# A minibinder against an Arthrobacter SRPBCC protein

The target is an SRPBCC family protein from Arthrobacter, possibly a single domain of it.

Target sequence: MHSFEAEALILAGTPTVWDILTDAGNYAVWESGIVAAHGDMVSGGRIRVQTRERSRKSLSVLVGLSEGKSMTWTYGLPLRLARVVRTFTLTDYSGVTYLAVKEKVTGPLRRLVHKSGPDASEALADFVEAVRFRAELLSFHLDGGVFPAAAPTGTSQRHGRQAPPFTVRSLQQSNFGR

Starting binder: KKFSEKLNKDWRLYIDKDDDGKLRIGVGPNTDDFSYDSAKYYQYFDASDRKKIRDFIRQIRKEVAAEDKKKKKK

This is the structural model for those sequences.
């Protein structure tokens, strides 16, 4: 059995992240690595997913949903020759979402359906980062702002006065704790 | 219960929620056995402080990125 995992804290509410993950028709719009996805995005439903790496073949994915909390994608070959379970888990922290994506890959023919190279966790991390970018962009637009592009090293390379979150005031607030 | 995000090879952002629903967010070593006693810093937030929580996390990410740039210039 092979297992791969990635996670991030996303500065967007769980409804925003959930909508991105369950909006099958828009997977191709953002850097998900998926060029097309169609079908029934409901618990027990099936979607067909085409990835950039295997754009000539689609995967039939069984979907499990626990609304706003988790989603599973299950696919593979018959007779347990290959089985991939991808689990997406969302945890709310007062308007910040912790997203975890975990894959479990089993079966003797697993490489026919899953690219399980040494950097499979990196591929999941790229996916999670793309979800974060889109979610934070959408959340920022809903608040009436424009999500700034990641700045190069411009103004942040000044003499450091601009970003001292590590002041004595912050430590003093921790002393009011429990 | 306690969740975290790797910021770089040295530092990790930690977030958890106590029994009263208050959030504790901090920065500490990128290790499996992190304790807030070893945190570089941390702060408590009420659950209603959504903007303050997001601003604090943004500032953490910015500061860690600035430290990485300084190390890389060496």
């Amino acid at each position: 059995m092979h297992s791969f995992e990635a996670e991030a804290l996303i500065l967007a509410g769980t409804p925003t992240v959930w909508d991105i993950l369950t909006d099958a028709g828009n997977y191709a719009v953002w850097e998900s690595g998926i060029v097309a996805a169609h079908g029934d995005m409901v618990s027990g439903g099936r979607i067909r997913v085409q990835t950039r790496e295997r754009s000539r073949k689609s995967l039939s994915v069984l979907v499990g949903l626990s609304e706003g909390k988790s989603m599973t994608w299950t696919y593979g070959l018959p007779l347990r020759l290959a089985r991939v379970v991808r689990t997406f888990t969302l945890t709310d922290y007062s308007g910040v979402t912790y997203l975890a994506v975990k894959e479990k890959v089993t079966g003797p023919l697993r490489r026919l359906v899953h690219k399980s190279g040494p950097d499979a966790s990196e591929a999941l991390a790229d996916f999670v980062e793309a979800v974060r970018f889109r979610a934070e962009l959408l959340s920022f637009h809903l608040d009436g702002g424009v999500f700034p592009a990641a700045a190069p090293t411009g103004t942040s390379q000044r003499h450091g006065r601009q970003a001292p979150p590590f002041t004595v005031r912050s430590l003093q607030q921790s002393n009011f704790g429990r | 219960k306690k969740f975290s995000e790797k910021l770089n090879k040295d530092w990790r952002l930690y977030i958890d929620k106590d029994d009263d629903g208050k959030l504790r967010i901090g920065v500490g070593p990128n290790t499996d056995d992190f304790s807030y006693d070893s945190a570089k810093y941390y702060q408590y937030f009420d659950a209603s402080d959504r903007k303050k929580i997001r601003d604090f996390i943004r500032q953490i990410r910015k500061e860690v990125a600035a430290e990485d740039k300084k190390k890389k210039k060496k």

The site lay along the target's strands bearing Leu9 and Tyr93, and extended to helical Arg132 and Glu136 and to Phe166 in a loop. The 74-residue binder met it with several strands and a helix. No binding was measured: every structure and outcome here is a computed prediction.

Each candidate was made from, and compared with, the best design so far, called the incumbent. Mutated residues are always the binder's, and the partners they touch are the target's.

## The binder's helix and strand contacts

The first candidate combined Arg12→Tyr, Arg54→Ala, Arg58→Met and Gln59→Arg. Arg12 had formed a salt bridge with Glu7. Arg54 had touched Leu11 and Ala12 and hydrogen-bonded to Ser139 and the Gly95 backbone. Arg58 had rested on Leu11, and Gln59 had no steady partner. The predicted outcome was a loss of binding. The binder could not be placed reliably, perhaps because the polar links of Arg12 and Arg54 went together.

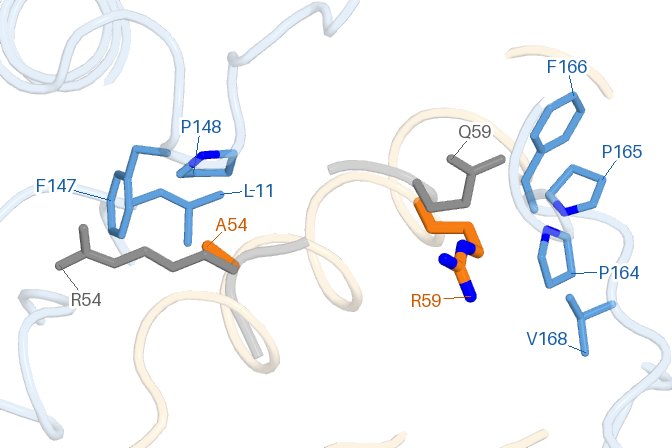
Arg54→Ala and Gln59→Arg near target Leu11 and Phe166, with old side chains gray, new ones orange and target residues blue. In every panel, a dashed line is a polar contact in that particular model; some don't hold up in repeat predictions, and the text doesn't count them.

Next came Glu5→Trp, Ala47→Gln, Arg58→Ile and Gln59→Trp. Glu5 had touched Leu9, hydrogen-bonded to its backbone and paired with Arg132, while Ala47's backbone had bonded to Ser94. Bearing these substitutions, the binder was predicted to bind less strongly. No dependable complex emerged; tryptophan may have been too bulky at position 5.

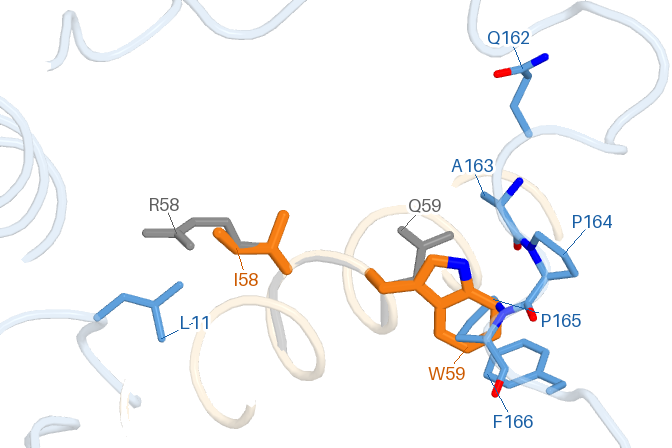
Gln59→Trp and Arg58→Ile laid onto the earlier pose, near target Leu11 and Phe166.

Ile57→Tyr and Lys62→Gln changed a residue lying against Leu11 and Val96 and another without a regular partner. What the pair did to modelled binding was weaken it. The pose was uncertain, but a large ring with a polar tip plausibly fitted that aliphatic patch poorly.

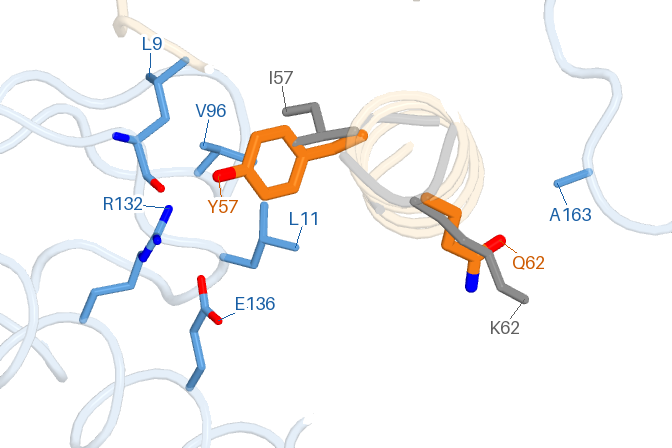
Ile57→Tyr and Lys62→Gln laid onto the earlier pose, near target Leu9, Leu11 and Val96.

Phe3→Tyr, Glu5→Asp, Ile15→Thr and Ile53→Met were tried together. Phe3 had packed against Tyr93 and Tyr98, Glu5 against Leu9, and Ile15 against Leu9 and Tyr93; Ile53 had grazed Ser94 and Val96. The computed effect on binding was negative, with no trustworthy pose. Threonine may have given up useful hydrophobic cover, and aspartate may have lacked glutamate's reach.

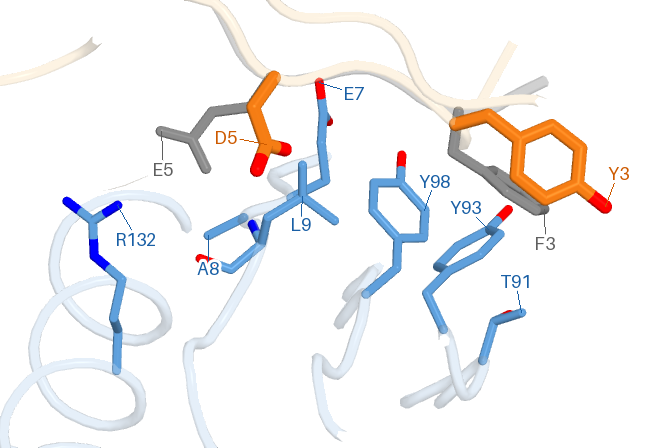
Phe3→Tyr and Glu5→Asp laid onto the earlier pose, near target Leu9, Tyr93, Tyr98 and Arg132.

Arg12→Lys, Asp16→Asn and Arg58→Gln altered the partner of Glu7, a residue without steady contacts and a neighbor of Leu11. The expected outcome was a loss of binding. The binder's position was unresolved, leaving the cost of these mild changes unexplained.

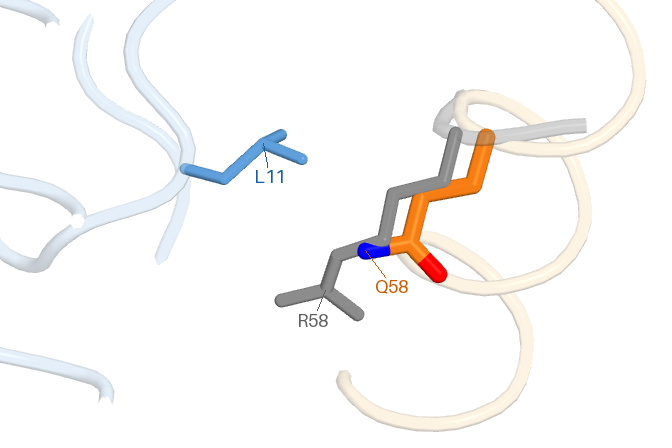
Arg58→Gln laid onto the earlier pose, beside target Leu11.

## The target's tyrosines and strand edge

Phe3→Trp and Asp16→Trp enlarged the ring against Tyr93 and Tyr98 and replaced an unengaged acid. With both tryptophans, the binder was predicted to bind less strongly. It found no convincing placement, possibly through crowding. The starting design remained the incumbent.

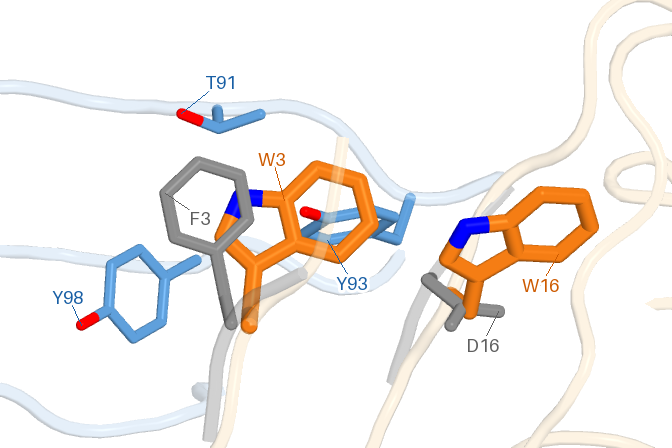
Phe3→Trp and Asp16→Trp laid onto the earlier pose, near target Thr91, Tyr93 and Tyr98.

Another candidate carried Phe3→His, Lys6→Arg and Glu67→Tyr. Phe3 had lain against the same tyrosines, Lys6 had no steady contact, and Glu67 had only brushed Phe166. These mutations greatly strengthened predicted binding, and the candidate became the incumbent. In a shifted pose, His3 touched Thr91 and both tyrosines and hydrogen-bonded to Tyr93. Tyr67 packed against Phe176, while Arg6 stayed unengaged. Histidine's mix of flat ring and polar nitrogen probably suited the tyrosines, although the new aromatic contact at position 67 could also have contributed.

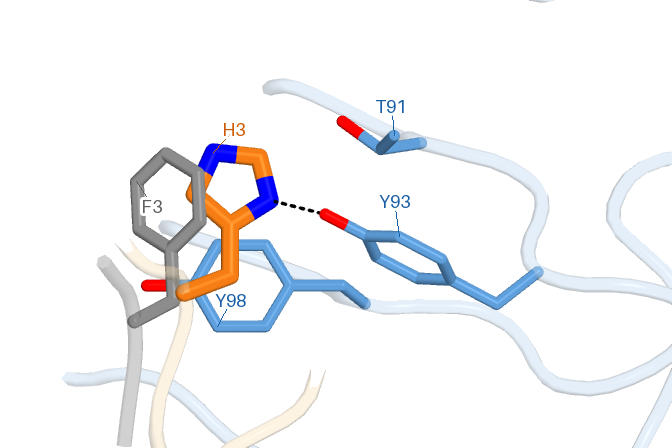
Phe3→His beside target Thr91, Tyr93 and Tyr98.

Glu5→Ala and Val27→Gly followed. Glu5 had been touching Ala8 and Leu9, with its backbone and Arg132 links intact; Val27 had no regular partner. The modelled effect on binding was roughly neutral, so the incumbent stayed. Ala5 nestled against Glu7, Ala8 and Leu9, and Gly27 grazed Phe166 and Leu171. As the pose moved, binder Ser4 gained a backbone hydrogen bond to Tyr98 and binder Arg6 paired with Glu122, perhaps offsetting the lost polar links.

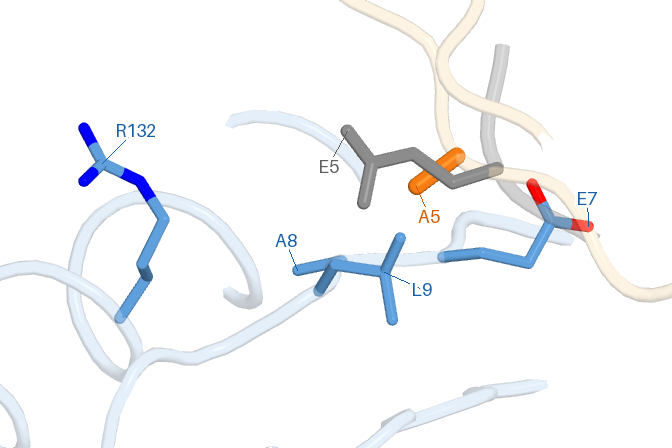
Glu5→Ala near target Glu7, Ala8, Leu9 and Arg132.

The next set was Trp11→Tyr, Leu23→Ile, Ser35→Thr and Glu63→Asp. Trp11 had touched Phe176, Leu23 had touched Tyr93, and Glu63 had touched Phe166; Ser35 had no steady partner. The predicted outcome was a gain in binding, and all four were carried forward. Ile23 and Asp63 kept the same partners, while Tyr11 and Thr35 made no lasting contact. The binder shifted, loosening His3's packing on Tyr93 and gaining the Ser4 bond to Tyr98. That bond may have helped, but no single mutation could be credited.

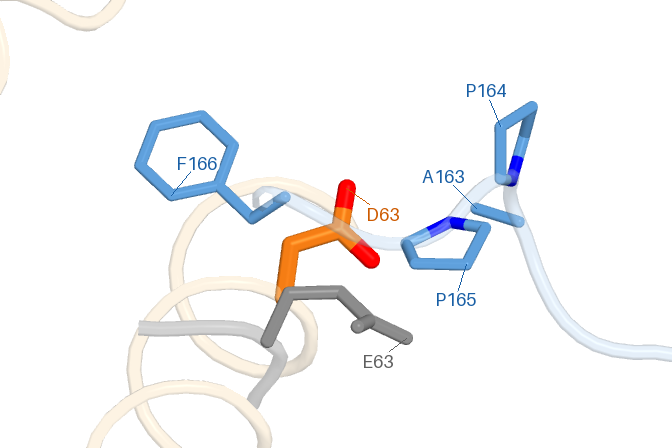
Glu63→Asp near target Pro164, Pro165 and Phe166.

## Around target Leu9 and Glu136

Tyr11→Leu, Lys17→Gln, Arg50→Asn and Arg61→Tyr came together. Tyr11 had been unengaged, Lys17 had bonded to the Asp92 backbone and touched Tyr93, and Arg50 had rested on Ser94. Arg61 had bonded to the Leu9 backbone and paired with Glu136, despite the like charge of nearby Arg132. So substituted, the binder was expected to bind less strongly. Asn50 gained a bond to the Ser94 backbone, but Gln17 kept only its packing and Tyr61 merely lay against target Leu11. Binder Ser4 and Glu5 also lost hydrogen bonds as the pose moved, so lost polar anchoring was a likely cause.

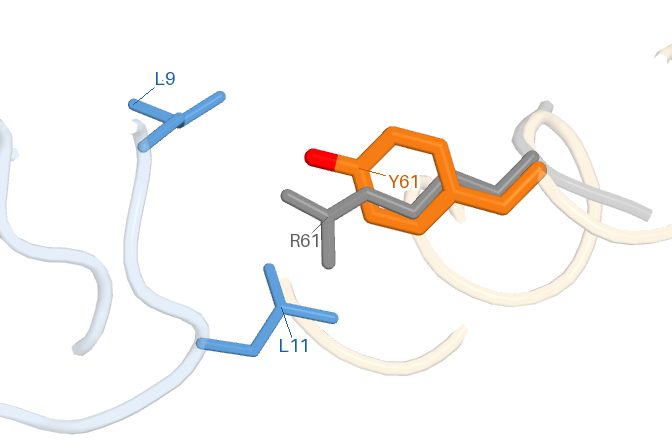
Arg61→Tyr near target Leu9 and Leu11, with the old binder laid onto the new pose.

Ile15→Met, Ile57→Ala and Arg61→His changed the cover over Leu9 and Tyr93, the cover over Leu11 and Val96, and the partner of Glu136. They sharply weakened computed binding. Met15 additionally reached Val96, but Ala57 only skimmed Leu11 and His61 only skimmed Arg132. Both were probably too short to do their predecessors' work.

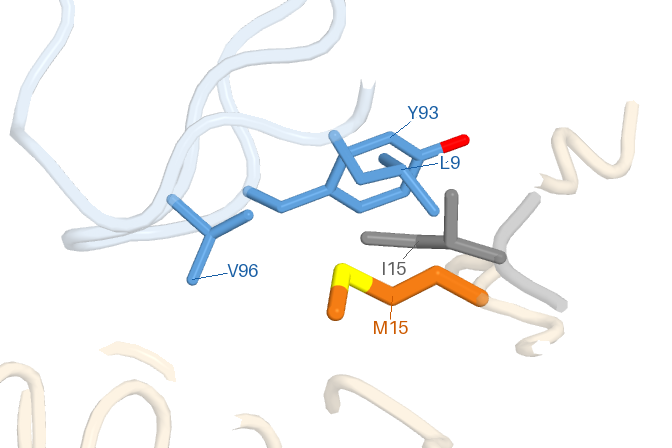
Ile15→Met against target Leu9, Tyr93 and Val96.

In Lys40→Tyr, Arg61→Val and Lys62→Trp, only Arg61 had held steady contacts, with Leu9 and Glu136. The predicted effect on binding was strongly negative. Val61 and Trp62 found no partner, and Tyr40 just reached Gln162 and Pro164. Contacts gained elsewhere apparently could not replace arginine's long, charged side chain.

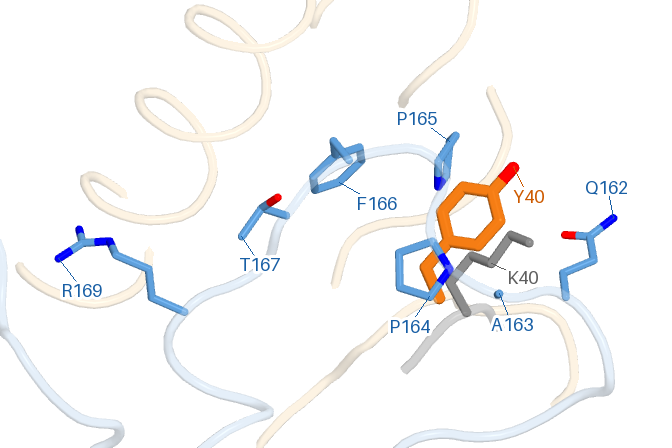
Lys40→Tyr near target Gln162, Pro164 and Phe166.

## The target's phenylalanines and the neighboring strands

Lys40→Phe, Tyr41→Pro and Lys62→Glu replaced two unengaged lysines and a tyrosine resting on Phe166. The modelled outcome was a loss of binding. None of the new residues held a contact. Proline removed an aromatic partner and, lacking a backbone NH, may also have disturbed the binder's strand.

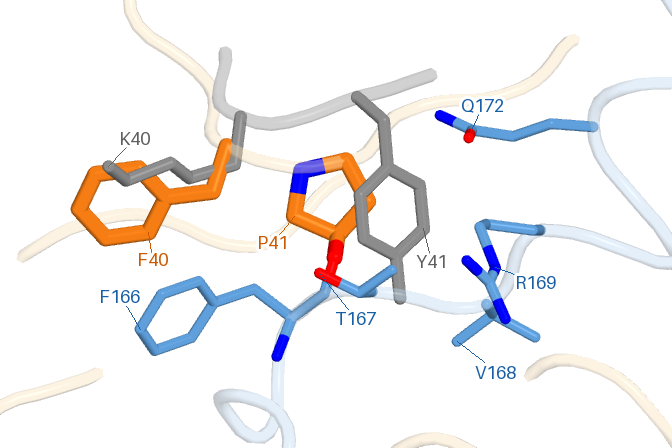
Tyr41→Pro and Lys40→Phe near target Phe166, Val168 and Arg169.

Asp16→Leu was paired with Arg54→Asp. Asp16 had grazed Tyr93, while Arg54 had touched Leu11 and bonded to the Gly95 backbone. Bearing these, the binder was predicted to bind far less strongly. No reliable complex was obtained. Aspartate would lack arginine's reach and might be repelled by nearby target Asp143.

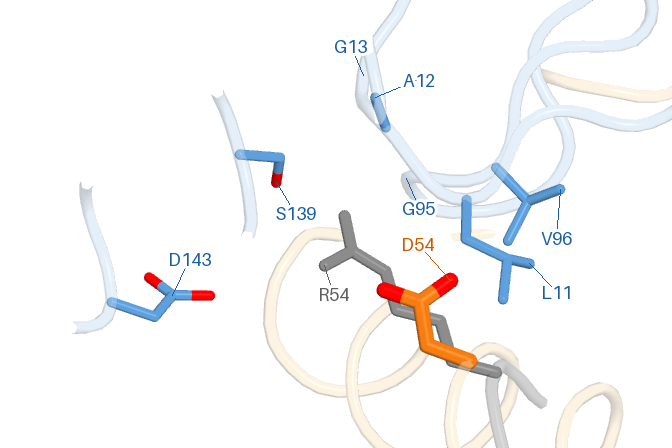
Arg54→Asp laid onto the earlier pose, near target Leu11, Gly95 and Asp143.

His3→Phe and Tyr11→Trp restored two starting residues. His3 had touched Thr91 and Tyr98 and hydrogen-bonded to Tyr93; Tyr11 had no steady contact. The reversions weakened expected binding by a wide margin. Phe3 packed against all three residues but offered no hydrogen bond, and Trp11 stayed unengaged. This suggested that histidine's polar ring mattered, though position 11 changed too.

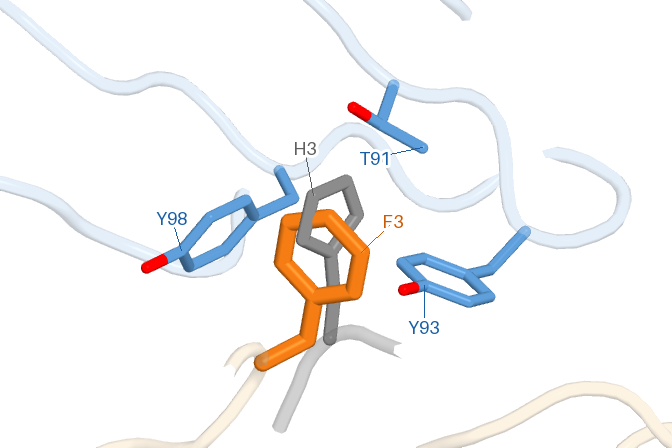
His3→Phe beside target Thr91, Tyr93 and Tyr98.

Glu5→Ala returned, now with Leu13→Val. Glu5 had touched Ala8 and bonded to the Leu9 backbone, and Leu13 had rested on Leu9. The computed effect on binding was positive, making this the incumbent. Ala5 lay against Glu7 and Ala8, and Val13 kept Leu9. Binder Ile57 now reached Leu9 and binder Arg61 reached Leu11, although Arg54 lost its Gly95 bond. Smaller side chains may have let the helix settle closer. Glu5→Ala had earlier been part of a neutral pair, so its own share was uncertain.

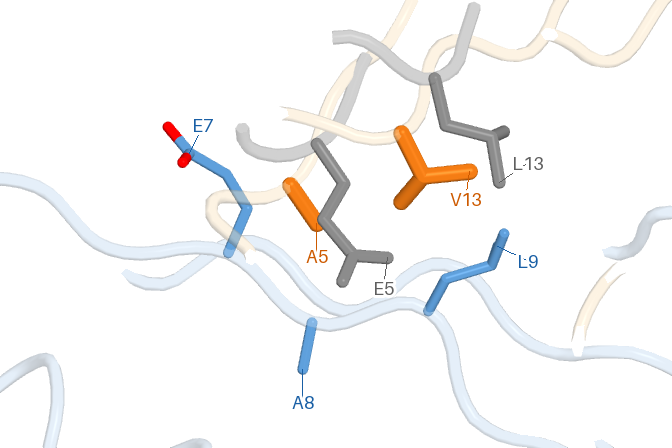
Glu5→Ala and Leu13→Val along target Glu7, Ala8 and Leu9.

Tyr41→Met and Phe56→Arg replaced two rings that had touched Phe166, with Tyr41 also touching Phe176. The predicted outcome was a loss of binding. Neither replacement engaged the target, and binder Tyr11, Val27 and Tyr67 all lost Phe176. The rings had probably helped seat this target loop.

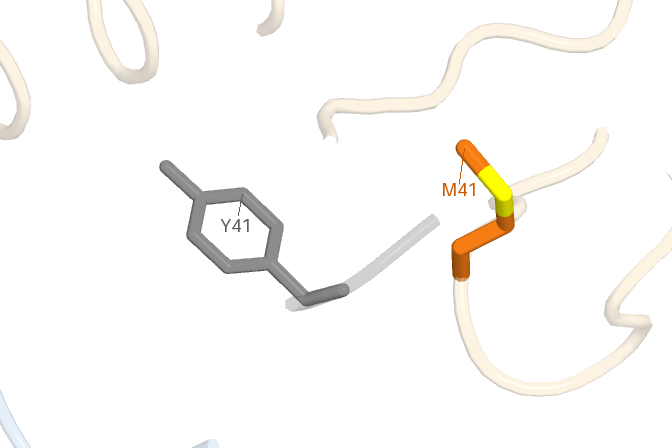
Tyr41→Met, with the old binder laid onto the new pose and no target residue near enough to draw.

Ser4→Gly, Gln59→Trp and Asp63→Gln changed the backbone partner of Tyr98, an unengaged residue and a neighbor of Phe176. With them, the binder was modelled to bind less strongly. Trp59 packed against Ala151, Pro152 and Phe166, and Gln63 against Phe166, but Gly4 only brushed Glu7 and Tyr98. Flexible glycine may have loosened the strand, and several Phe176 contacts also disappeared.

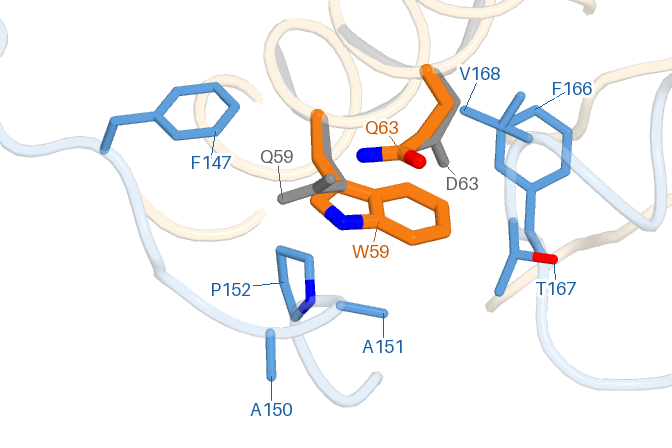
Gln59→Trp and Asp63→Gln near target Ala151, Pro152 and Phe166, with the old binder laid onto the new pose.

## The overall interface

The best design was the candidate that introduced Glu5→Ala with Leu13→Val. It also carried Phe3→His, Lys6→Arg, Trp11→Tyr, Leu23→Ile, Ser35→Thr, Glu63→Asp and Glu67→Tyr. Its predicted binding was far better than the starting design's, and its interface was modelled with confidence.

Final binder: KKHSARLNKDYRVYIDKDDDGKIRIGVGPNTDDFTYDSAKYYQYFDASDRKKIRDFIRQIRKDVAAYDKKKKKK

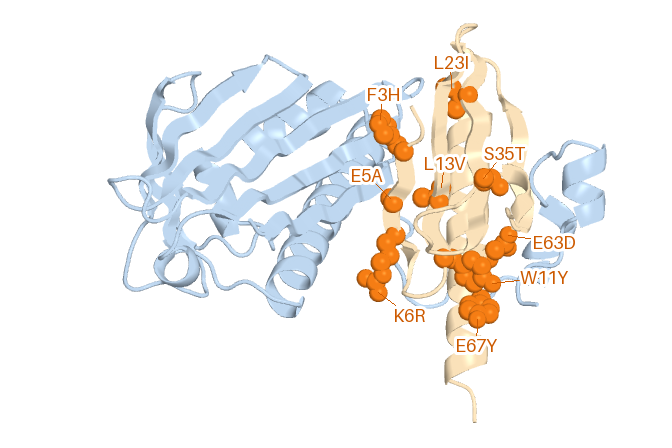
The final complex, with the target pale blue, the binder pale orange and side chains differing from the start as orange spheres.

Because mutations came in groups, preferences at single positions remain inferences. Along the target's strands, the predictions favor histidine at binder position 3 to hydrogen-bond to Tyr93, serine at 4 with its backbone bond to Tyr98, and a small residue at 5. Aliphatic side chains at 13, 15, 23 and 57 cover Leu9, Leu11, Tyr93 and Val96. Arginine is favored at 61 for Glu136 and the Leu9 backbone, at 12 for Glu7, and at 54 and 58 against Leu11. Rings at 41, 56 and 67 suit Phe166 and Phe176.

The predictions argue against tryptophan at 3 or 5, alanine or tyrosine at 57, an acid at 54, glycine at 4, and giving up Arg61 or the rings at 41 and 56.